Q: The target is a fimbrial protein from Gammaproteobacteria, possibly just one domain of it: MEAWITGKRVSLWWVCLLAGTLLAPPPVQALNSTTVTVRVMVLGPPCTINNNQIIEVDFGEVITTRLDGSHYWQPINYNLNCAGANSNALRLQIRGEETTFFKGGLQTDRSDLGIIIVSDGKLMPVNNWLNFTYPTEPRIHAVPIKKTSAVLSGGSFSAGATMVVDYQ

The starting binder is a nanobody: QVQLVESGGGLVQPGRSLRLSCAASGYTGNPFFMAWYRQAPGKQRELVASIIENGYRSYADSVKGRFTISRDNGKNTVYLQMNSLKPEDTAVYYCNVLYLEYWGQGTQVTVSS

Modelled complex:
Amino acid sequence: MEAWITGKRVSLWWVCLLAGTLLAPPPVQALNSTTVTVRVMVLGPPCTINNNQIIEVDFGEVITTRLDGSHYWQPINYNLNCAGANSNALRLQIRGEETTFFKGGLQTDRSDLGIIIVSDGKLMPVNNWLNFTYPTEPRIHAVPIKKTSAVLSGGSFSAGATMVVDYQ
Amino acid sequence: QVQLVESGGGLVQPGRSLRLSCAASGYTGNPFFMAWYRQAPGKQRELVASIIENGYRSYADSVKGRFTISRDNGKNTVYLQMNSLKPEDTAVYYCNVLYLEYWGQGTQVTVSS
């Protein structure tokens, strides 16, 4: 009786090696850094904001596990010229899409990443007015925050907003 | 004018605890950000712990599980509970409110046998 069946058999050693590799724990995929840019358009009928130039806030390369509202603070630098205004009693708003995970945060192009706006050390919710008296201008900062427990993929992130100045 | 007063520093043995306090005055409302920084001799000032308005806390890796930041908004005070102190925790500790705008003069913490 010929052993023809034995000549077609797959080596058990190959099966064991493949099974061993399938038992490896899955890698934890967490990217350490990303680039975040915020572009702010201006709209201020009583004033000229930033010489009608877009305000660009570049956070540069950031570590995704540090996107916690405490790291990577950047000023939103702008100039106001309200010399022709009828009143110095003005108000300022950052207008944009609000995040779902942080009330008043600016949504980025990533559902799990937002930008918190802070005026003179206090939360400035997007789409809410802040009163001020020209020529004293609010000092505004932006800080990125991710959704708690989110794992951000790498790549570039961006957000858009409009700075609006109006009369109180 | 805003003023910050740190207290609670001192000389302690390794494994002991200290509680730092920072009382702030001269402003109204709740700061979004309150923090403790430290600076060891010959080193850059580094963030140790922070707390933001919604109560979220952040810690440097070197202090996680040993240090706890907290805030009392009714007194405009931020605290740092430092447990299991190590010689490498030796530094001047500074509080910061209103994001880098205002600093205290610091309080010395020395951990030495």

Where do they meet?

A: The site includes the target's loop from Asp68 to Trp73, a stretch from Ile116 to Leu123, and nearby Phe102, Arg139, His141, Ile145 and Thr148. All structures and outcomes here are computed, and none is measured. Numbering runs sequentially along each chain, with no antibody scheme. Each candidate is built on and compared with the best design so far, called the template.

Q: In the binder's CDR1, Pro31 only grazes the target's Gly121. Is Pro31Phe positive, negative or null for affinity?

A: Positive, by prediction, so it becomes the template. Phe31 also just grazes Gly121, but the binder's Tyr27 gains hydrogen bonds to the backbone of Gly121 and Lys122, while its Phe32 leaves Lys122. Removing proline may let the loop settle differently.

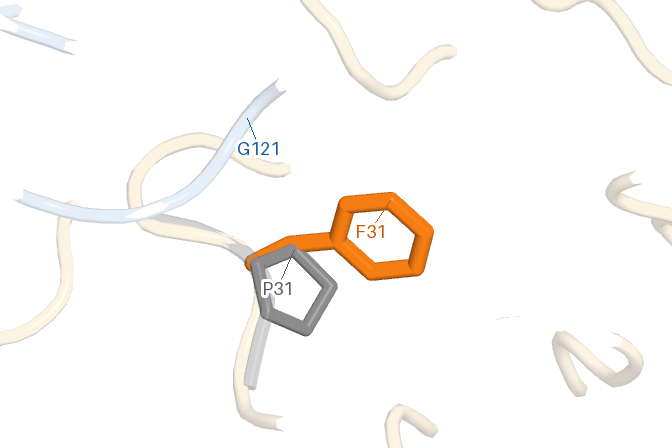
Pro31Phe beside the target's Gly121, with the old side chain gray, the new one orange and target residues blue. Only one of the repeated predictions is pictured each time, with dashes for its possible hydrogen bonds; the text goes by what most predictions agree on, which may be fewer bonds.

Q: The binder's Tyr27 bonds to the target backbone from Asp120 to Lys122, and Asn30 brushes Gly121 and Lys122. Its Phe32 nestles among Trp73, Phe102, Ile116, Val118 and Leu123, and Ile52 rests on Gly69. True or false: Tyr27Ile/Asn30Tyr/Phe32Tyr/Ile52Val weakens binding.

A: True, predicted binding is far weaker. Ile27 loses steady contact, while Tyr30 and Val52 only skim the target. Tyr32 bonds to Gly69's backbone but gives up Phe102 and Leu123. Poorer packing is a plausible cause, though no single edit can be blamed.

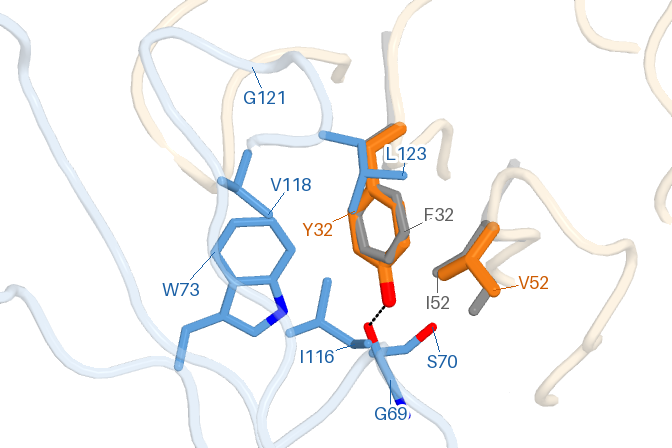
Phe32Tyr and Ile52Val, with target residues including Gly69, Trp73, Ile116, Val118 and Leu123.

Q: In CDR3, the binder's Tyr99 leans on the target's Trp73. Is Tyr99Asp worth it?

A: Probably not; binding is predicted to fall sharply, and the complex cannot be modelled reliably. A short, charged side chain is presumably a poor substitute for a ring against tryptophan.

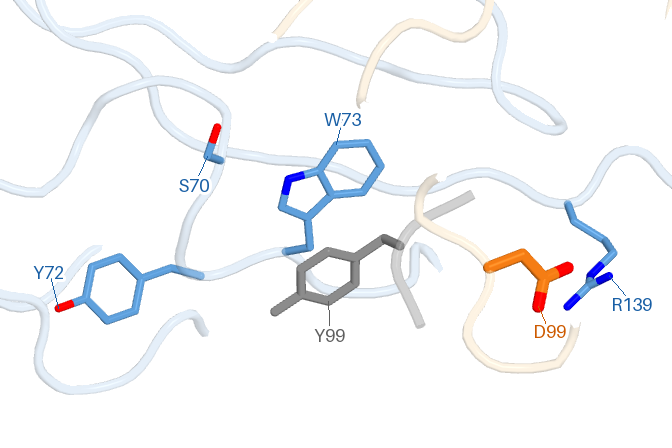
Tyr99Asp laid onto the template's pose, near the target's Ser70, Tyr72, Trp73 and Arg139.

Q: The binder's Ser50, in CDR2, hydrogen-bonds to the target's Ser70. Tell me if Ser50Ala compromises binding.

A: Yes, severely in the prediction, with no dependable placement on the target. Alanine lacks the hydroxyl, which may help hold Ser70 in this template or support the binder's own structure.

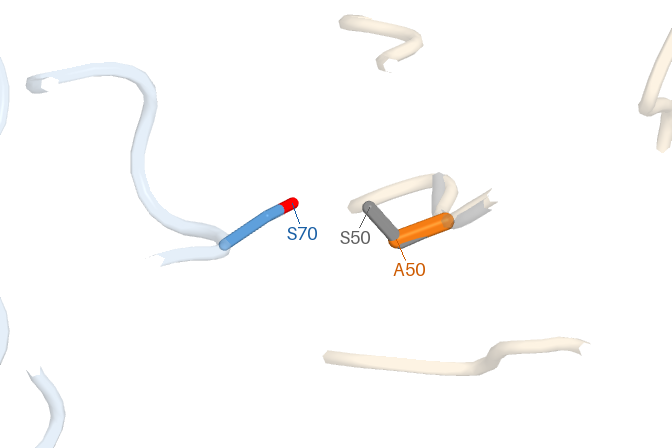
Ser50Ala laid onto the template's pose, beside the target's Ser70.

Q: Also in CDR2, Ile52 meets the target's Gly69, Glu53 brushes Leu123, Asn54 touches Phe102, and Tyr56 lies against Ile145 and bonds to Thr148. Does Ile52Leu/Glu53Pro/Asn54Leu/Tyr56Phe improve recognition?

A: No, predicted recognition is much worse, and the binding position is too uncertain to read contacts from. Proline could distort the loop, but these edits cannot be separated.

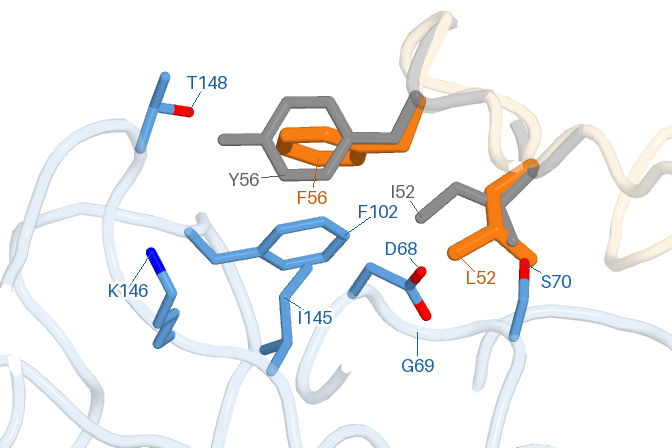
Ile52Leu and Tyr56Phe laid onto the template's pose, near target residues including Asp68, Gly69, Phe102, Ile145 and Thr148.

Q: What's the verdict on Tyr56Gln, which replaces that binder contact with the target's Ile145 and Thr148?

A: Favorable: predicted binding is stronger, and the template now carries Phe31 and Gln56. Glutamine only lightly meets Asp68, Ile145 and Thr148, so contacts don't explain the gain. A flexible polar side chain may simply fit this edge more easily.

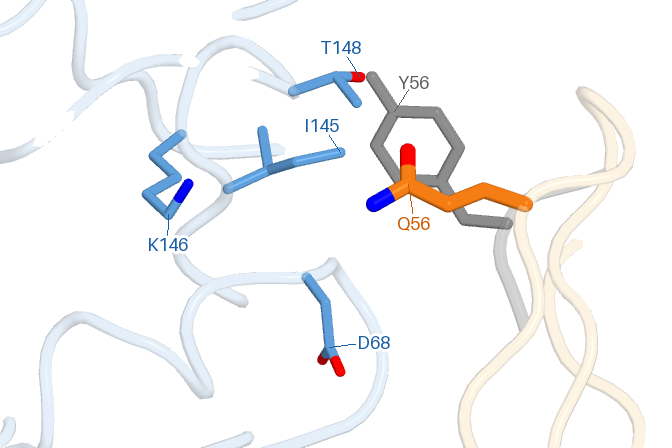
Tyr56Gln near the target's Asp68, Ile145, Lys146 and Thr148.

Q: The binder's Tyr99 still sits against the target's Trp73. How does Tyr99Asp rate on this template?

A: Strongly negative for predicted affinity. This time Asp99 forms a salt bridge with the target's Arg139, but the Trp73 contact goes, and the binder's Leu47 leaves His71. The charge pair apparently cannot repay the lost aromatic packing.

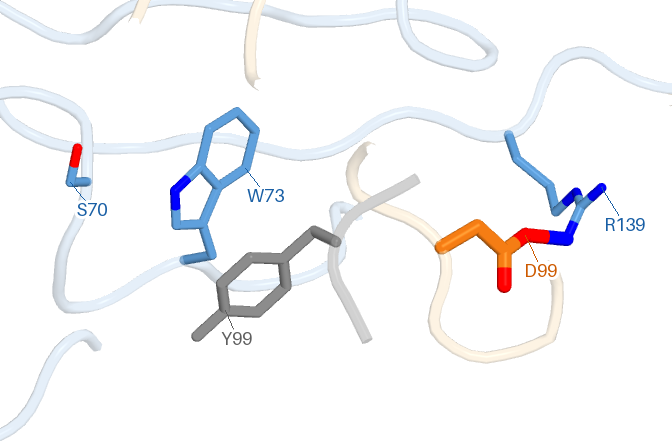
Tyr99Asp with the target's Ser70, Trp73 and Arg139.

Q: The binder's Tyr27 bonds to the target backbone from Asp120 to Lys122, Ile52 rests on Gly69, Leu98 skims Asp120 and Gly121, and Leu100 has no steady partner. True or false: Tyr27Phe/Ile52Leu/Leu98Arg/Leu100Pro weakens binding.

A: False; predicted binding improves, and all four edits enter the template. Phe27 lies against Gly121 and Lys122 without tyrosine's hydrogen bonds, Leu52 spans Gly69 and Phe102, Arg98 bonds to Ser70's backbone, and Pro100 presses on Asp120 and Arg139. The binder's Tyr99 gains a backbone hydrogen bond with Gly121.

Meanwhile, the binder's Ser50 loses its bond to Ser70, Glu101 its salt bridge with Arg139, and Leu47 its contact with His71, so none seems indispensable. Better CDR3 seating may outweigh these losses, but the credit belongs to the group.

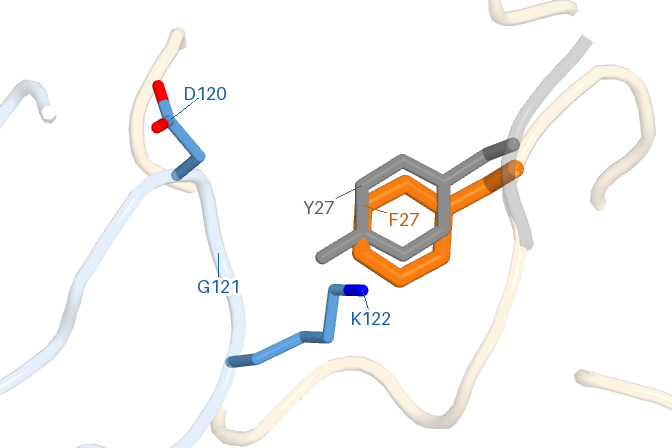
Tyr27Phe beside the target's Asp120, Gly121 and Lys122.

Q: The binder's Gln56 lightly touches the target's Asp68, Phe102, Ile145 and Thr148. Is Gln56His worth it?

A: Not for binding; no real change is expected, so glutamine stays. His56 grazes only Thr148, suggesting that those faint contacts contribute little.

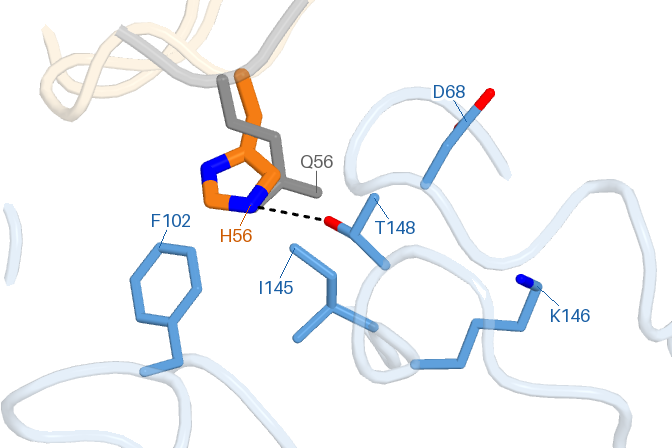
Gln56His near the target's Asp68, Phe102, Ile145, Lys146 and Thr148.

Q: The binder's Phe32 sits among the target's Trp73, Phe102, Ile116, Val118 and Leu123, and shares a backbone hydrogen bond with Gly121. Tell me if Phe32Arg compromises binding.

A: Yes, the predicted loss is large, and no trustworthy binding arrangement emerges. These target side chains form a hydrophobic patch, where burying a charge is likely to be costly.

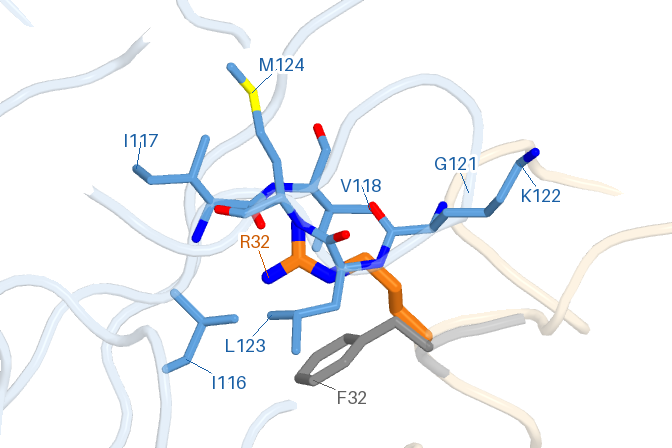
Phe32Arg laid onto the template's pose, near target residues including Ile116, Val118, Gly121 and Leu123.

Q: The binder's Thr28 hydrogen-bonds through its backbone to the target's Lys122. Does Thr28Tyr improve recognition?

A: No; predicted recognition is essentially unaffected, and threonine stays. Tyr28 keeps the same bond, which needs no particular side chain, and its ring finds no partner.

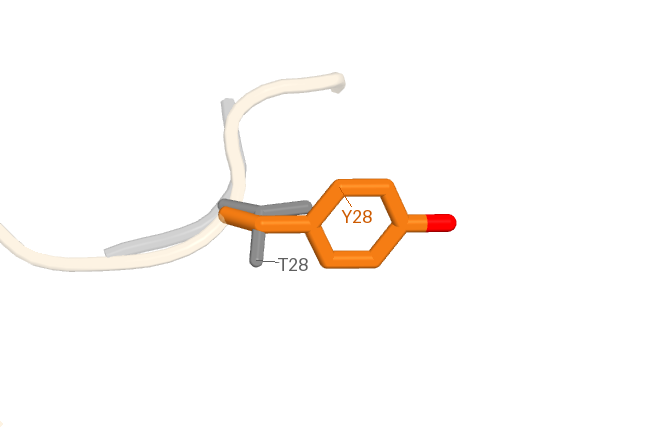
Thr28Tyr, with no target residue close enough to be drawn.

Q: The binder's Tyr99 now contacts the target's Trp73 and His141, with its backbone bonded to Gly121. What's the verdict on Tyr99Phe?

A: Indifferent: predicted binding is about the same, and the template is unchanged. Phe99 preserves all those contacts. Taken with the aspartate results, this suggests that the ring matters and the hydroxyl is optional.

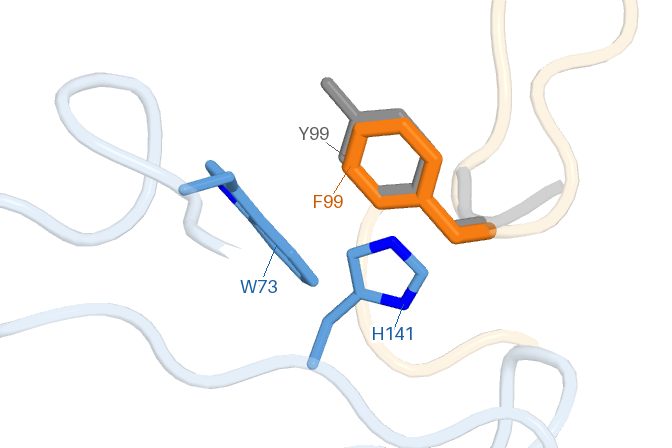
Tyr99Phe with the target's Trp73 and His141.

Q: Back at the binder's Thr28, whose backbone holds the target's Lys122, is Thr28Gln positive, negative or null?

A: Null, most likely, for predicted affinity, so it is not kept. The backbone bond survives again. With threonine, tyrosine and glutamine faring alike, the side chain appears to be a bystander.

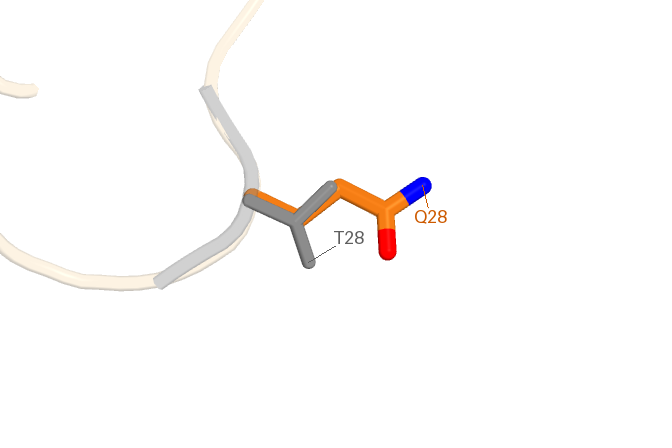
Thr28Gln, with no target residue near enough to show.

Q: The binder's Asn54 touches the target's Phe102. True or false: Asn54Trp weakens binding.

A: False; it is predicted to bind about as well, and asparagine stays. Trp54 reaches Phe102 and Ile116, but the binder's Phe32 and Leu52 both lose Phe102. The big ring seems to trade one set of contacts for another.

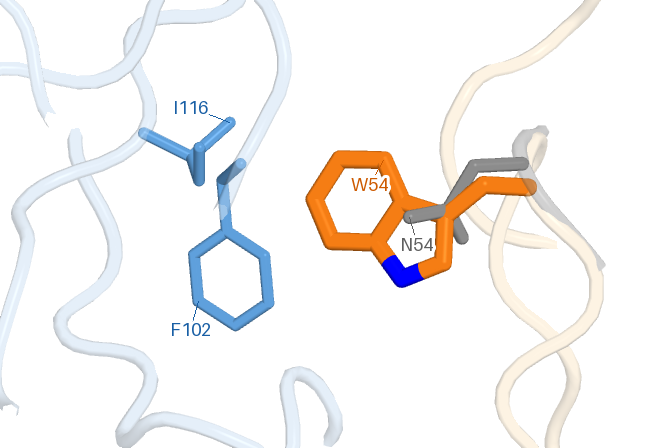
Asn54Trp with the target's Phe102 and Ile116.

Q: The binder's Pro100 presses on the target's Asp120 and Arg139. Is Pro100Gln worth it?

A: Probably not; binding is predicted to fall. Gln100 makes no lasting contact. The binder's Leu47 and Ser50 regain their earlier partners and Arg98 meets Asp120, but Phe27 leaves Gly121, Phe33 leaves Gly69 and Leu52 leaves Phe102. This single edit suggests that proline helps both by direct packing and by shaping how the binder sits.

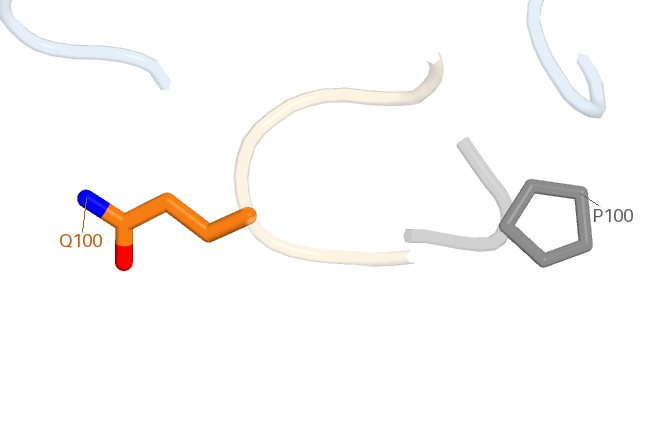
Pro100Gln, with the old binder laid onto the new pose and no target residue close enough to be drawn.

Q: The binder's Phe31 grazes the target's Gly121, Gln56 skims Asp68, Phe102, Ile145 and Thr148, Arg98 bonds to Ser70's backbone, and Pro100 meets Asp120 and Arg139. Tell me if Phe31Pro/Gln56Tyr/Arg98Gly/Pro100Glu compromises binding.

A: Yes, predicted binding drops steeply. Tyr56 settles against Asp68 and Ile145, but Pro31 and Gly98 hardly reach Gly121, Glu100 has no stable partner, and Tyr99 loses its backbone bond to Gly121. Two earlier gains are reversed and CDR3 probably loosens, so several edits may share the blame.

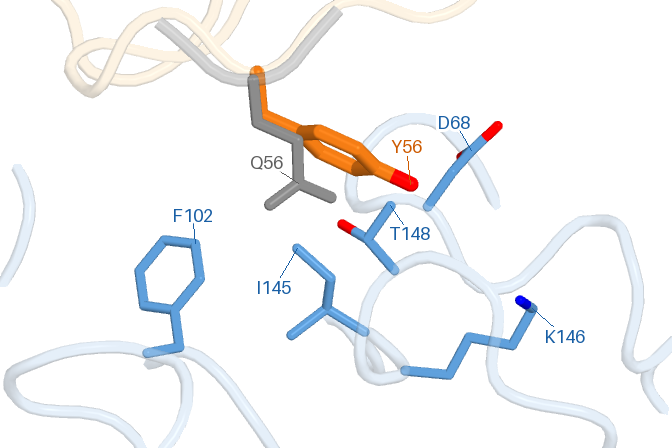
Gln56Tyr near the target's Asp68, Phe102, Ile145, Lys146 and Thr148.

Q: The binder's Leu52 spans the target's Gly69 and Phe102. Does Leu52Asp improve recognition?

A: No, predicted recognition worsens greatly, leaving no credible model of the complex. Aspartate probably forfeits the nonpolar packing while bringing a negative charge near the target's Asp68.

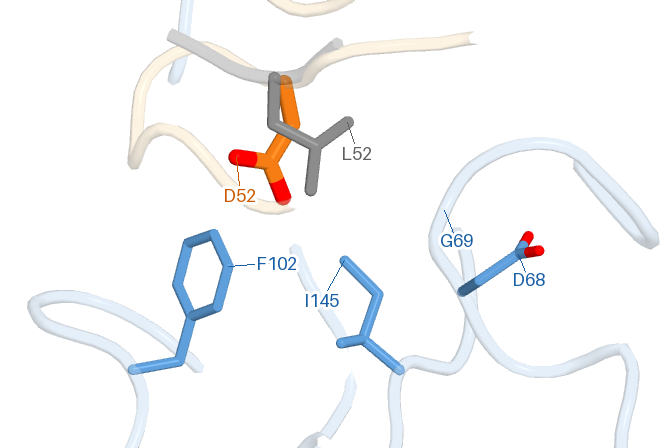
Leu52Asp laid onto the template's pose, near the target's Asp68, Gly69, Phe102 and Ile145.

Q: Which design is best overall?

A: The template carrying Tyr27Phe/Pro31Phe/Ile52Leu/Tyr56Gln/Leu98Arg/Leu100Pro. It is predicted to bind far better than the starting nanobody, and its interface is modelled with confidence.

Its sequence is: QVQLVESGGGLVQPGRSLRLSCAASGFTGNFFFMAWYRQAPGKQRELVASILENGQRSYADSVKGRFTISRDNGKNTVYLQMNSLKPEDTAVYYCNVRYPEYWGQGTQVTVSS

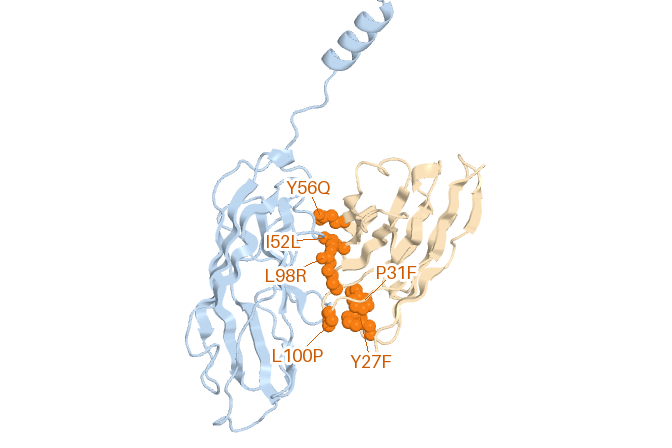
The whole final complex, with the target pale blue, the binder pale orange and side chains that differ from the start as orange spheres.

Q: What does this target want from a binder?

A: The predictions favor a nonpolar core: phenylalanine at binder position 32 in the patch formed by the target's Trp73, Phe102, Ile116, Val118 and Leu123, tyrosine or phenylalanine at 99 against Trp73 and His141, and leucine at 52 over Gly69 and Phe102. Backbone hydrogen bonds tie binder positions 32 and 99 to Gly121, and 28 to Lys122. The unedited Phe33 covers Gly69, Ser70 and Trp73, while Ser58 bonds to Asp68.

Around that core, they favor proline at 100, phenylalanine over proline at 31, and glutamine or histidine at 56 rather than tyrosine. Phe27 and Arg98, like Leu52, arrive as part of a favorable group, so their separate value is uncertain. Positions 28 and 54 tolerate the larger side chains tried, without gain.

The predictions argue against arginine at 32, aspartate at 52 or 99, and alanine at 50, though that last edit is tried only on an early template. Above all, they favor keeping the hydrophobic packing intact over trading it for a salt bridge.